The starting design is a 92-residue minibinder that rests its first and third helices against the target, a HicB-like antitoxin domain-containing protein from Campylobacterales.

Target sequence: MKNKAYYLNLDYEIVIRKLSLEDGGGYFAYYKDFQGVMGDGETMEKALEDVKSALECYLEVALENSEEIKEPSHLFKSKRINITIPISVLNKIDKYVASQDISRSSFFKESALRAMG

Starting binder: SYPEELYRKGAKLLRRFFKQDPDVATEEQKDVMYEGVRRISSSEKANQKILRKAFFEMLSVILNAPPGESDESVAARLRKITDDAIAELDAQ

Folding the sequences together gives this model.
């Protein structure tokens, strides 16, 4: 069940910027993953409160309209890891990925996801 | 005044959104959205929550319109969002 509370607990990235006096001063905040989910305030705390309120409103509208709601994109960032595996196994993997025209990384990712089900 | 402050907030949302994606809507559709924000903000019972709700409903319309929907049909849907928001405020 994916309701408003589910999305509010996800790790979306927020950007807060100080505005120049020419731009009206204060702080501007927005969610990187959502167009139009933005807010502002005289302090960073007020801008954060405002943009979180904007996210709540966006989620209410999107859920009412049965729209797809993007989950945090930074969760799909790649990380480099080091592993040790037997040479004989690696040779089999390399033959397989070459025959399928895929990368080692794709093979490990897809195999792990399939195993975890 | 509160109506003027509320209009400034809503118009700011639109300006910032259109700056990021200038071609997302025709100039007529943008005018309809600004007029919608103005009308909602002018209601005696207007508040930031209703204005934001209307803003996101309008964004949904322009971002998700089916291919081939006419510009006039989109504009009509944007106006209906405004009418519905005002009706909601009048019912309070």
């Amino acid at each position: 069940m994916k309701n408003k509370a589910y999305y509010l607990n996800l790790d979306y990235e927020i950007v807060i910027r100080k505005l120049s006096l020419e731009d009206g001063g204060g702080y501007f905040a927005y969610y990187k993953d959502f167009q139009g989910v933005m807010g502002d305030g005289e302090t960073m705390e007020k801008a954060l409160e405002d943009v979180k309120s904007a996210l709540e409103c966006y989620l209410e509208v999107a859920l009412e309209n049965s729209e797809e709601i993007k989950e945090p994109s930074h969760l799909f960032k790649s990380k480099r890891i080091n592993i040790t595996i037997p040479i004989s196994v690696l040779n089999k993997i390399d033959k397989y990925v070459a025959s399928q025209d895929i990368s080692r990384s794709s093979f490990f990712k897809e195999s792990a996801l399939r195993a975890m089900g | 005044s509160y109506p003027e402050e509320l209009y400034r907030k809503g118009a700011k949302l639109l300006r910032r959104f259109f700056k990021q994606d200038p071609d997302v809507a025709t100039e007529e559709q943008k005018d309809v959205m600004y007029e919608g924000v103005r009308r909602i903000s002018s209601s005696e019972k207007a508040n930031q929550k209703i204005l934001r709700k209307a803003f996101f409903e309008m964004l949904s319309v322009i971002l998700n319109a089916p291919p081939g929907e006419s510009d006039e049909s989109v504009a009509a849907r944007l106006r209906k969002i405004t009418d519905d928001a005002i009706a909601e405020l009048d019912a309070q």

Helix 1 lies over the target's strands, where binder Lys9, Lys12 and Arg16 form salt bridges with target Asp40. On helix 3, Arg52 pairs with target Asp50, and Phe56 settles between the target's Gly36–Val37 loop and a helix carrying Cys57, Tyr58 and Val61.

All structures and binding outcomes here come from computation, and none has been measured. Each step mutates the reference, the best binder so far, and is compared with it.

## Step 1: Positions 12 and 17

What happens with histidine in place of Lys12 and alanine in place of Phe17?

Prediction: Binding is greatly reduced. His12 offers target Asp40 a hydrogen bond instead of a salt bridge, and Ala17 gives up the ring's packing on target Gln35. Binder Arg16 also loses its bridge to Asp40.

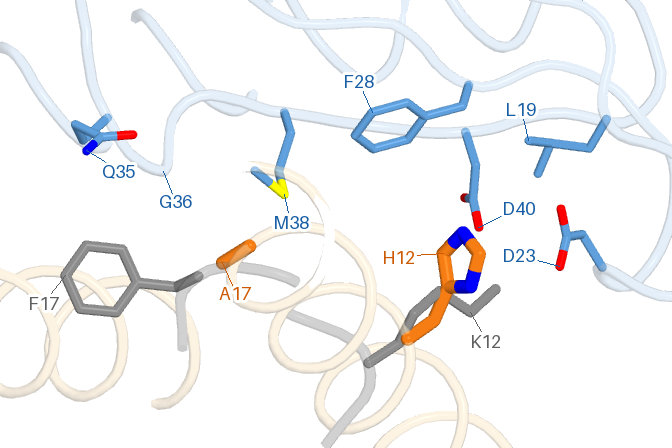
His12 and Ala17 near target Gln35, Met38 and Asp40, with old side chains gray, new ones orange and target residues blue. The close-ups each come from a single predicted structure, whose polar contacts are dashed; some don't hold up in repeat predictions, and the text doesn't count them.

## Step 2: Positions 17 and 56

How about lysine in place of Phe17 and leucine in place of Phe56?

Prediction: This is expected to be a weaker binder. Lys17 hydrogen-bonds to target Gln35 and touches Met38, but the smaller Leu56 no longer reaches target Val37, Ala54 or Val61. Either lost ring could be responsible.

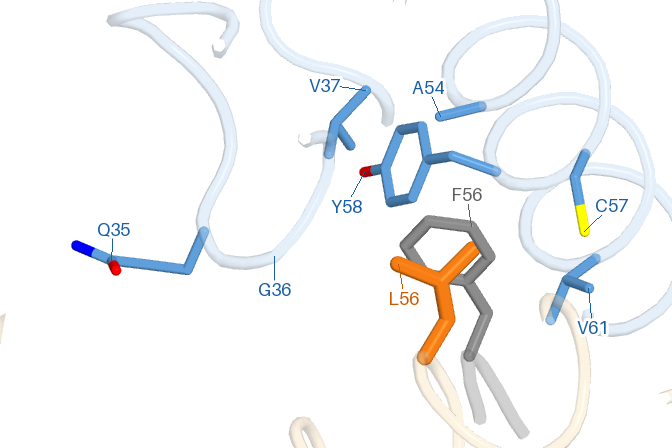
Leucine in place of Phe56, among target Gly36, Cys57, Tyr58 and Val61.

## Step 3: Positions 12, 55 and 64

What follows from valine in place of Lys12, methionine in place of Phe55 and lysine in place of Asn64?

Prediction: The variant scores below the reference. Valine cannot form a salt bridge with target Asp40, Met55 leaves target Gly36, and Lys64 finds no lasting partner. The lost contacts plausibly share the cost.

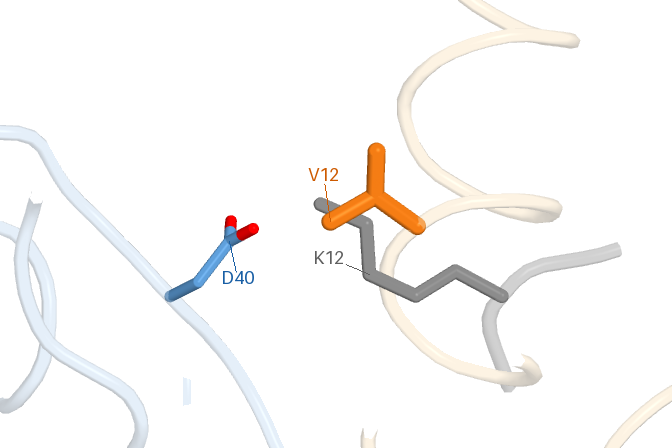
Valine in place of Lys12, beside target Asp40.

## Step 4: Positions 57 and 58

What do lysine in place of Glu57 and lysine in place of Met58 bring?

Prediction: They are expected to reduce affinity sharply. Lys57 still touches target Val61 and removes a like-charge pairing with target Glu64, but the binder shifts and its Arg16 loses target Met38 and Asp40. Position 58 has no steady target contact, so a charge there may disturb the binder's own packing.

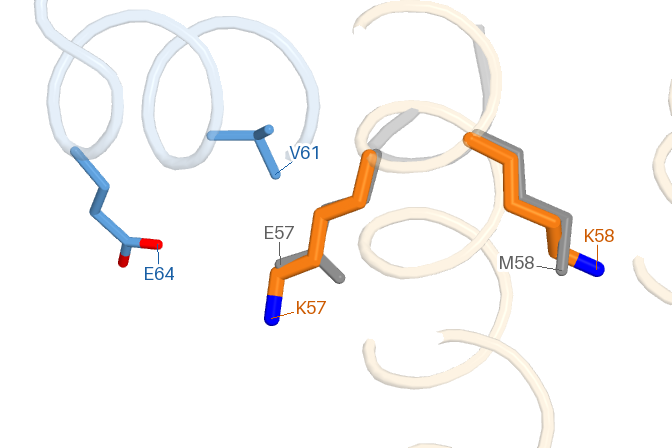
Lys57 and Lys58, with target Val61 and Glu64.

## Step 5: Positions 12 and 56

What if histidine in place of Lys12 accompanies leucine in place of Phe56?

Prediction: Binding is essentially unchanged. His12 merely rests on target Asp40 and Leu56 keeps only target Cys57 and Tyr58, while binder Leu13 gains packing on the strands. Since this pair is tolerated, the loss of Phe17 becomes the likelier cause in steps 1 and 2.

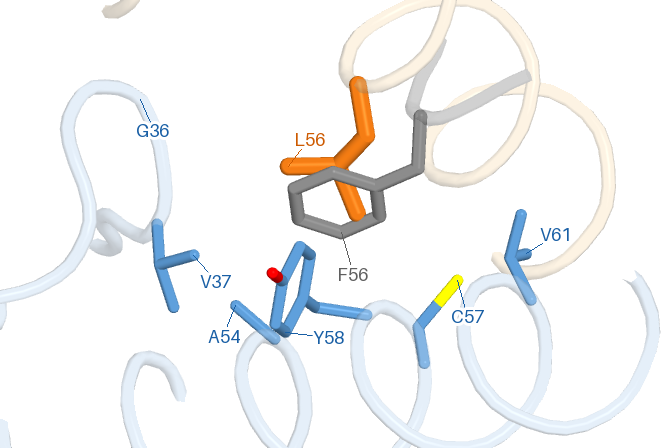
Leucine in place of Phe56, facing target Cys57 and Tyr58.

## Step 6: Positions 56 and 59

How does the binder take methionine in place of Phe56 and phenylalanine in place of Leu59?

Prediction: It is inferior by the score. Met56 holds the target helix but releases the Gly36–Val37 loop. Phe59 moves onto target Gly36 as binder Phe55 loses it, which may reflect crowding.

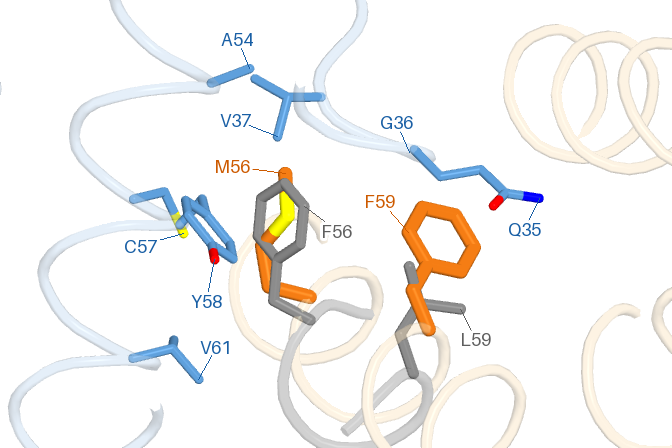
Met56 and Phe59, near target Gly36, Cys57 and Tyr58.

## Step 7: Positions 48 and 56

And tyrosine in place of Gln48, with methionine in place of Phe56?

Prediction: The two designs score about level. Tyr48 drops the hydrogen bond to target Asp50, while flexible, nonpolar Met56 preserves most of the ring's contacts. This casts suspicion on Phe59 in step 6.

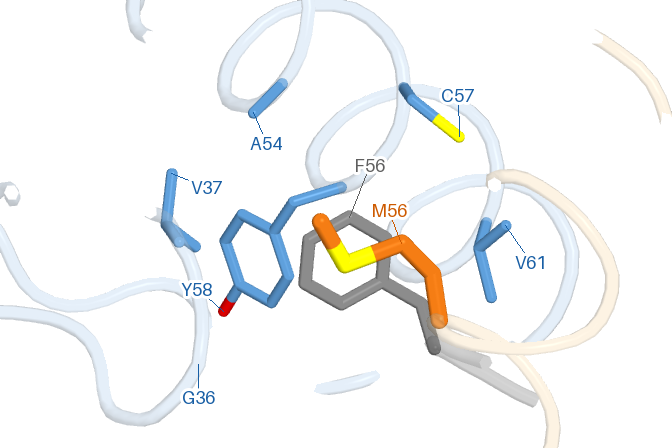
Methionine in place of Phe56, among target Val37, Ala54, Tyr58 and Val61.

## Step 8: Positions 28, 60 and 79

What comes of leucine in place of Glu28, arginine in place of Ser60 and glutamate in place of Arg79?

Prediction: This is expected to be a much weaker binder. Of the original residues, only Ser60 holds the target steadily, through a hydrogen bond to Glu67. The variant cannot be placed reliably on the target, so contacts offer no explanation.

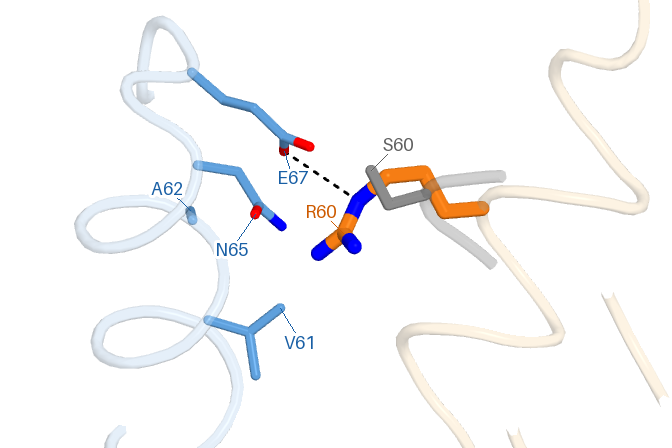
Arginine in place of Ser60, with target Asn65 and Glu67.

## Step 9: Positions 5, 21 and 57

What about arginine in place of Glu5, histidine in place of Asp21 and arginine in place of Glu57?

Prediction: Binding is improved, and this becomes the reference. Arg57 turns the repulsion with target Glu64 into a salt bridge, and His21, in a loop, packs and hydrogen-bonds with target Gln35. Arg5 makes no steady contact. Binder Lys49 and Lys53 also pair with target Glu60. All three mutations add net positive charge against an acidic site, though their shares are unresolved.

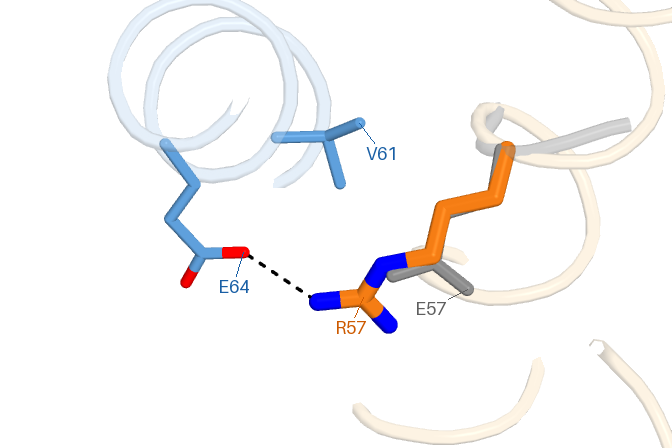
Arginine in place of Glu57, beside target Val61 and Glu64.

## Step 10: Positions 9 and 57

What is the effect of histidine in place of Lys9 and histidine in place of Arg57?

Prediction: The pair is expected to reduce affinity. Position 9 loses salt bridges to target Asp40 and Asp50, and position 57 loses its bridge to target Glu64. Shorter and mostly neutral, histidine seems a poor substitute near these carboxylates.

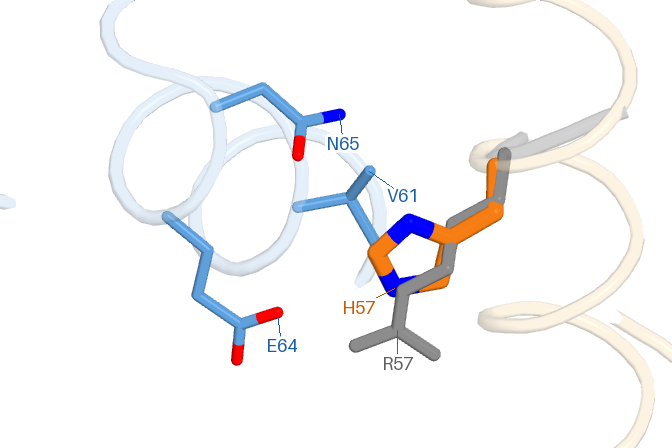
Histidine in place of Arg57, near target Val61 and Glu64.

## Step 11: Positions 55 and 57

How do leucine in place of Phe55 and glutamate in place of Arg57 fare?

Prediction: The variant scores far below the reference. Leu55 loses target Gly36, and Glu57 loses both target Val61 and the Glu64 salt bridge. Restoring an acid beside an acidic helix probably contributes, as may removing the ring.

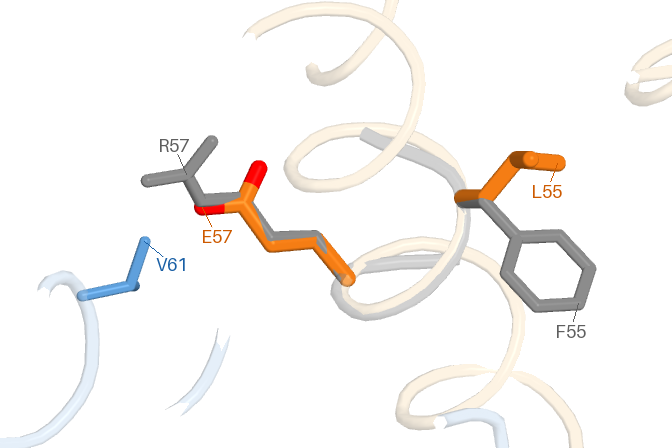
Glu57 and Leu55 with target Val61, the old binder overlaid on the new pose.

## Step 12: Positions 13 and 53

Where do arginine in place of Leu13 and leucine in place of Lys53 lead?

Prediction: The design is superior by the score and takes over as the reference. Arg13 packs on target Met38, as leucine did. Leu53 gives up salt bridges to target Glu60 and Glu64 but lies against Cys57 and Glu60, so nonpolar packing may suffice here. Binder Ser60 and Asn64 gain hydrogen bonds to target Asn65 and Glu67, respectively.

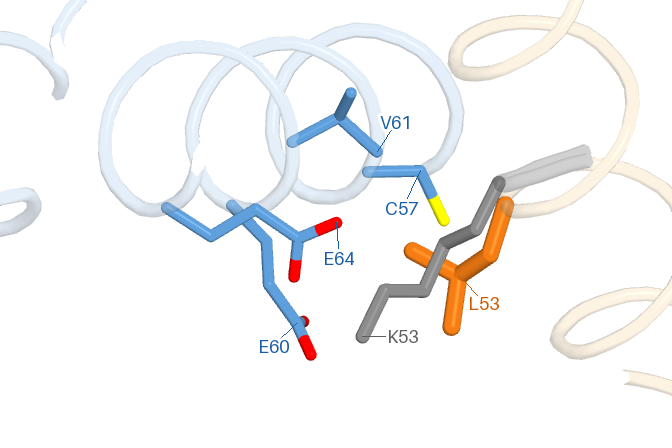
Leucine in place of Lys53, by target Cys57 and Glu60.

## Step 13: Positions 12, 13 and 53

What results from glutamine in place of Lys12, leucine in place of Arg13 and phenylalanine in place of Leu53?

Prediction: Binding is reduced. Leu13 keeps target Met38 and Phe53 adds target Val61, but neutral Gln12 only grazes target Asp40. The missing salt bridge is the most visible loss, although step 5 shows it can sometimes be spared.

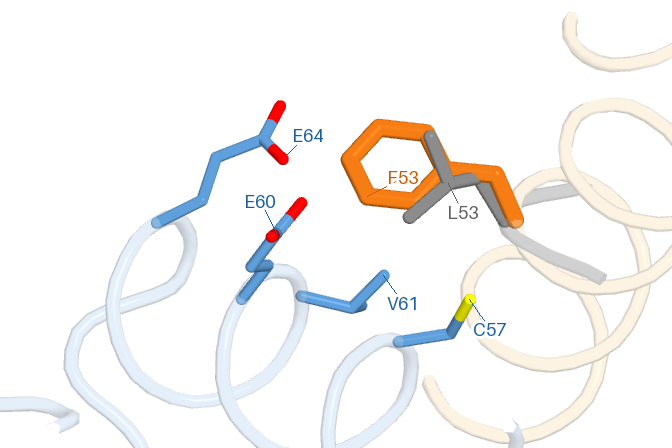
Phenylalanine in place of Leu53, against target Cys57, Glu60 and Val61.

## Step 14: Positions 13 and 47

Does it matter if we put leucine in place of Arg13 and aspartate in place of Asn47?

Prediction: The score hardly moves. Either residue at 13 packs on target Met38, and loop position 47 stays clear of the target. Arg13 appears dispensable, which points toward Leu53 for the gain in step 12.

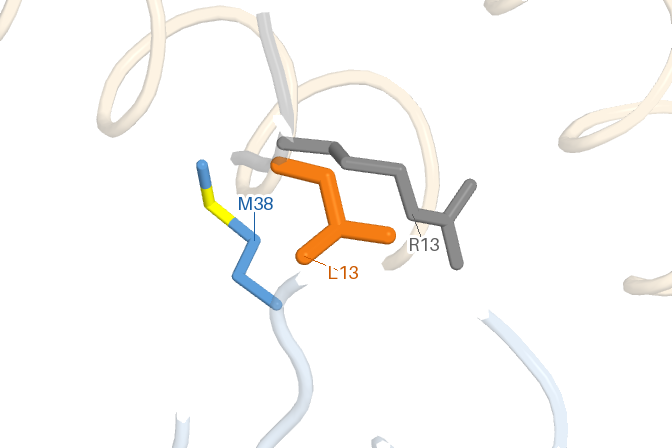
Leucine in place of Arg13, beside target Met38.

## Step 15: Positions 16 and 60

What changes with leucine in place of Arg16 and arginine in place of Ser60?

Prediction: Binding stays about the same. Leu16 trades target Met38 and the Asp40 salt bridge for Leu19 and Asp23, keeping Phe28. Arg60 replaces serine's hydrogen bonds with a salt bridge to target Glu67. Arg60 alone therefore seems unlikely to explain step 8.

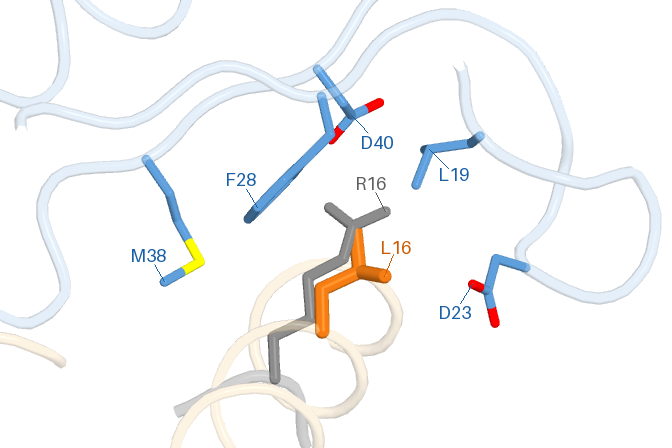
Leucine in place of Arg16, near target Leu19, Asp23 and Phe28.

## Step 16: Positions 49 and 56

How does the interface respond to phenylalanine in place of Lys49 and tyrosine in place of Phe56?

Prediction: The variant is far inferior by the score. Phe49 packs on target Cys57, and Tyr56 keeps the ring's contacts while hydrogen-bonding to the backbone of target Gly36. Binder Phe55 loses Gly36, and His21 its hydrogen bond to target Gln35. Burying a hydroxyl may be costly, but the contacts do not explain so large a drop.

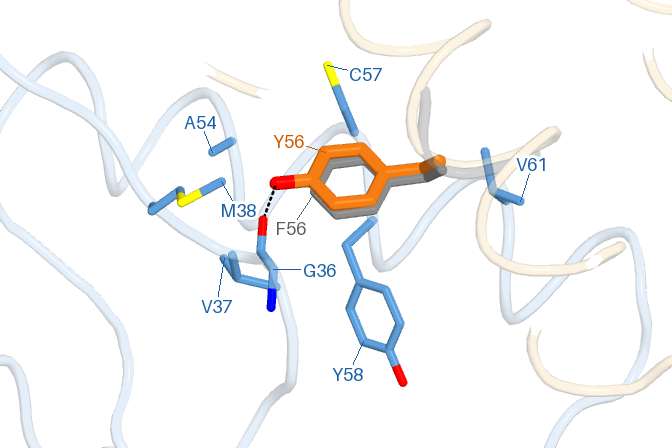
Tyrosine in place of Phe56, among target Gly36, Val37, Tyr58 and Val61.

## Step 17: Positions 52 and 53

What of lysine in place of Arg52 and phenylalanine in place of Leu53?

Prediction: The variant scores on a par with the reference. Lys52 retains the salt bridge to target Asp50, exchanging a hydrogen bond to the Met38 backbone for one to Ser53. Phe53 covers the same target residues as leucine. Its tolerance here, like that of Leu13 in step 14, implicates Gln12 in step 13.

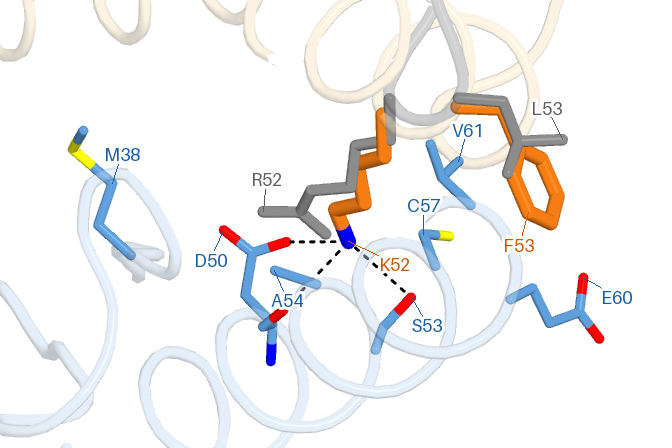
Lys52 and Phe53, facing target Asp50, Ser53, Cys57 and Glu60.

## Step 18: Positions 13 and 16

What happens when leucine in place of Arg13 joins leucine in place of Arg16?

Prediction: Together they are expected to enhance affinity, making this the reference. Leu13 moves from target Met38 to Phe28, Gly39 and Asp40, while Leu16 covers target Leu19, Asp23 and Phe28. Binder Lys12 now reaches target Gly24 and Gly25. Neither leucine brings a gain in steps 14 or 15, where each has a different partner, so they may cooperate as a nonpolar patch around target Phe28.

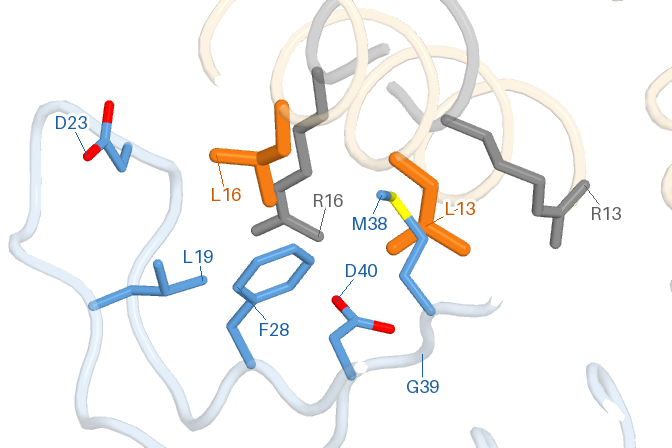
Leu13 and Leu16, with target Leu19, Phe28, Gly39 and Asp40.

## Step 19: Positions 16 and 17

What do phenylalanine in place of Leu16 and tryptophan in place of Phe17 do?

Prediction: Binding is strongly reduced. Phe16 swaps target Leu19 and Asp23 for Met38, and Trp17 only brushes target Gln35, Gly36 and Met38, where phenylalanine packs well. Binder Leu13 loses target Phe28, suggesting that the extra bulk spoils the fit.

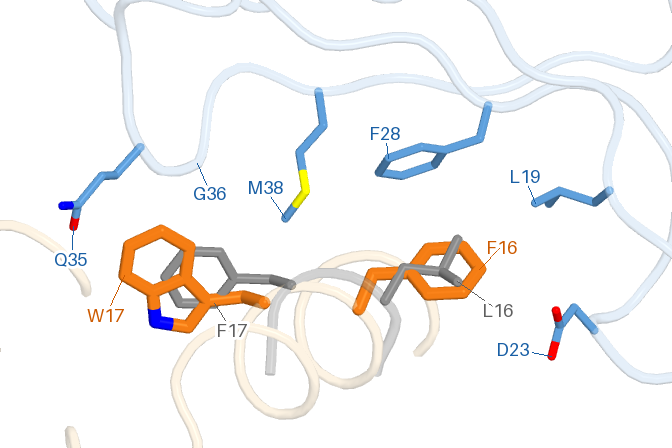
Phe16 and Trp17, near target Phe28, Gln35 and Met38.

## What the target asks of a binder

The best design is that of step 18, which scores far above the start and has a confidently modelled interface. It carries Arg5, Leu16, His21, Leu53 and Arg57, with position 13 back to leucine.

Final binder: SYPERLYRKGAKLLRLFFKQHPDVATEEQKDVMYEGVRRISSSEKANQKILRLAFFRMLSVILNAPPGESDESVAARLRKITDDAIAELDAQ

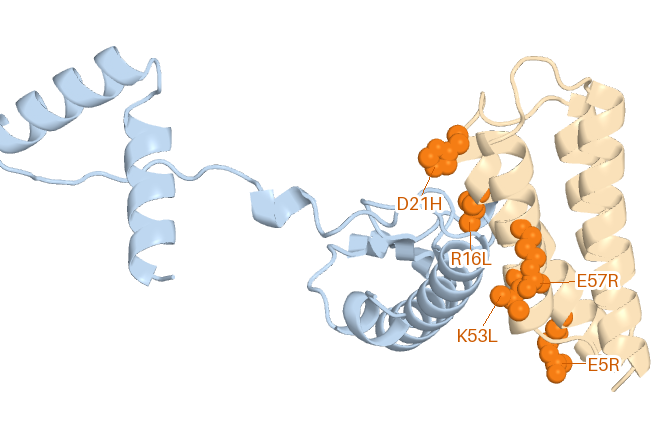
The final complex, target pale blue and binder pale orange, with side chains that differ from the start as orange spheres.

The predictions favor nonpolar packing flanked by positive charge. On helix 1, that means leucines at 13 and 16 around target Phe28, Phe17 against the target's Gln35–Met38 stretch, and lysines at 9 and 12 by target Asp40. His21 adds a hydrogen bond to target Gln35.

On helix 3, they favor arginine or lysine at 52 for target Asp50, leucine or phenylalanine at 53 over target Cys57, Phe55 on target Gly36, and Arg57 opposite target Glu64. Position 56 suits phenylalanine, though methionine and leucine can be tolerated, and 60 suits a hydrogen-bond donor for target Glu67.

They disfavor replacing Phe17 or Phe55, an acid at 57, lysine at 58, tyrosine at 56 and extra bulk at 16 or 59. Each warning is an inference from mutations made in combination.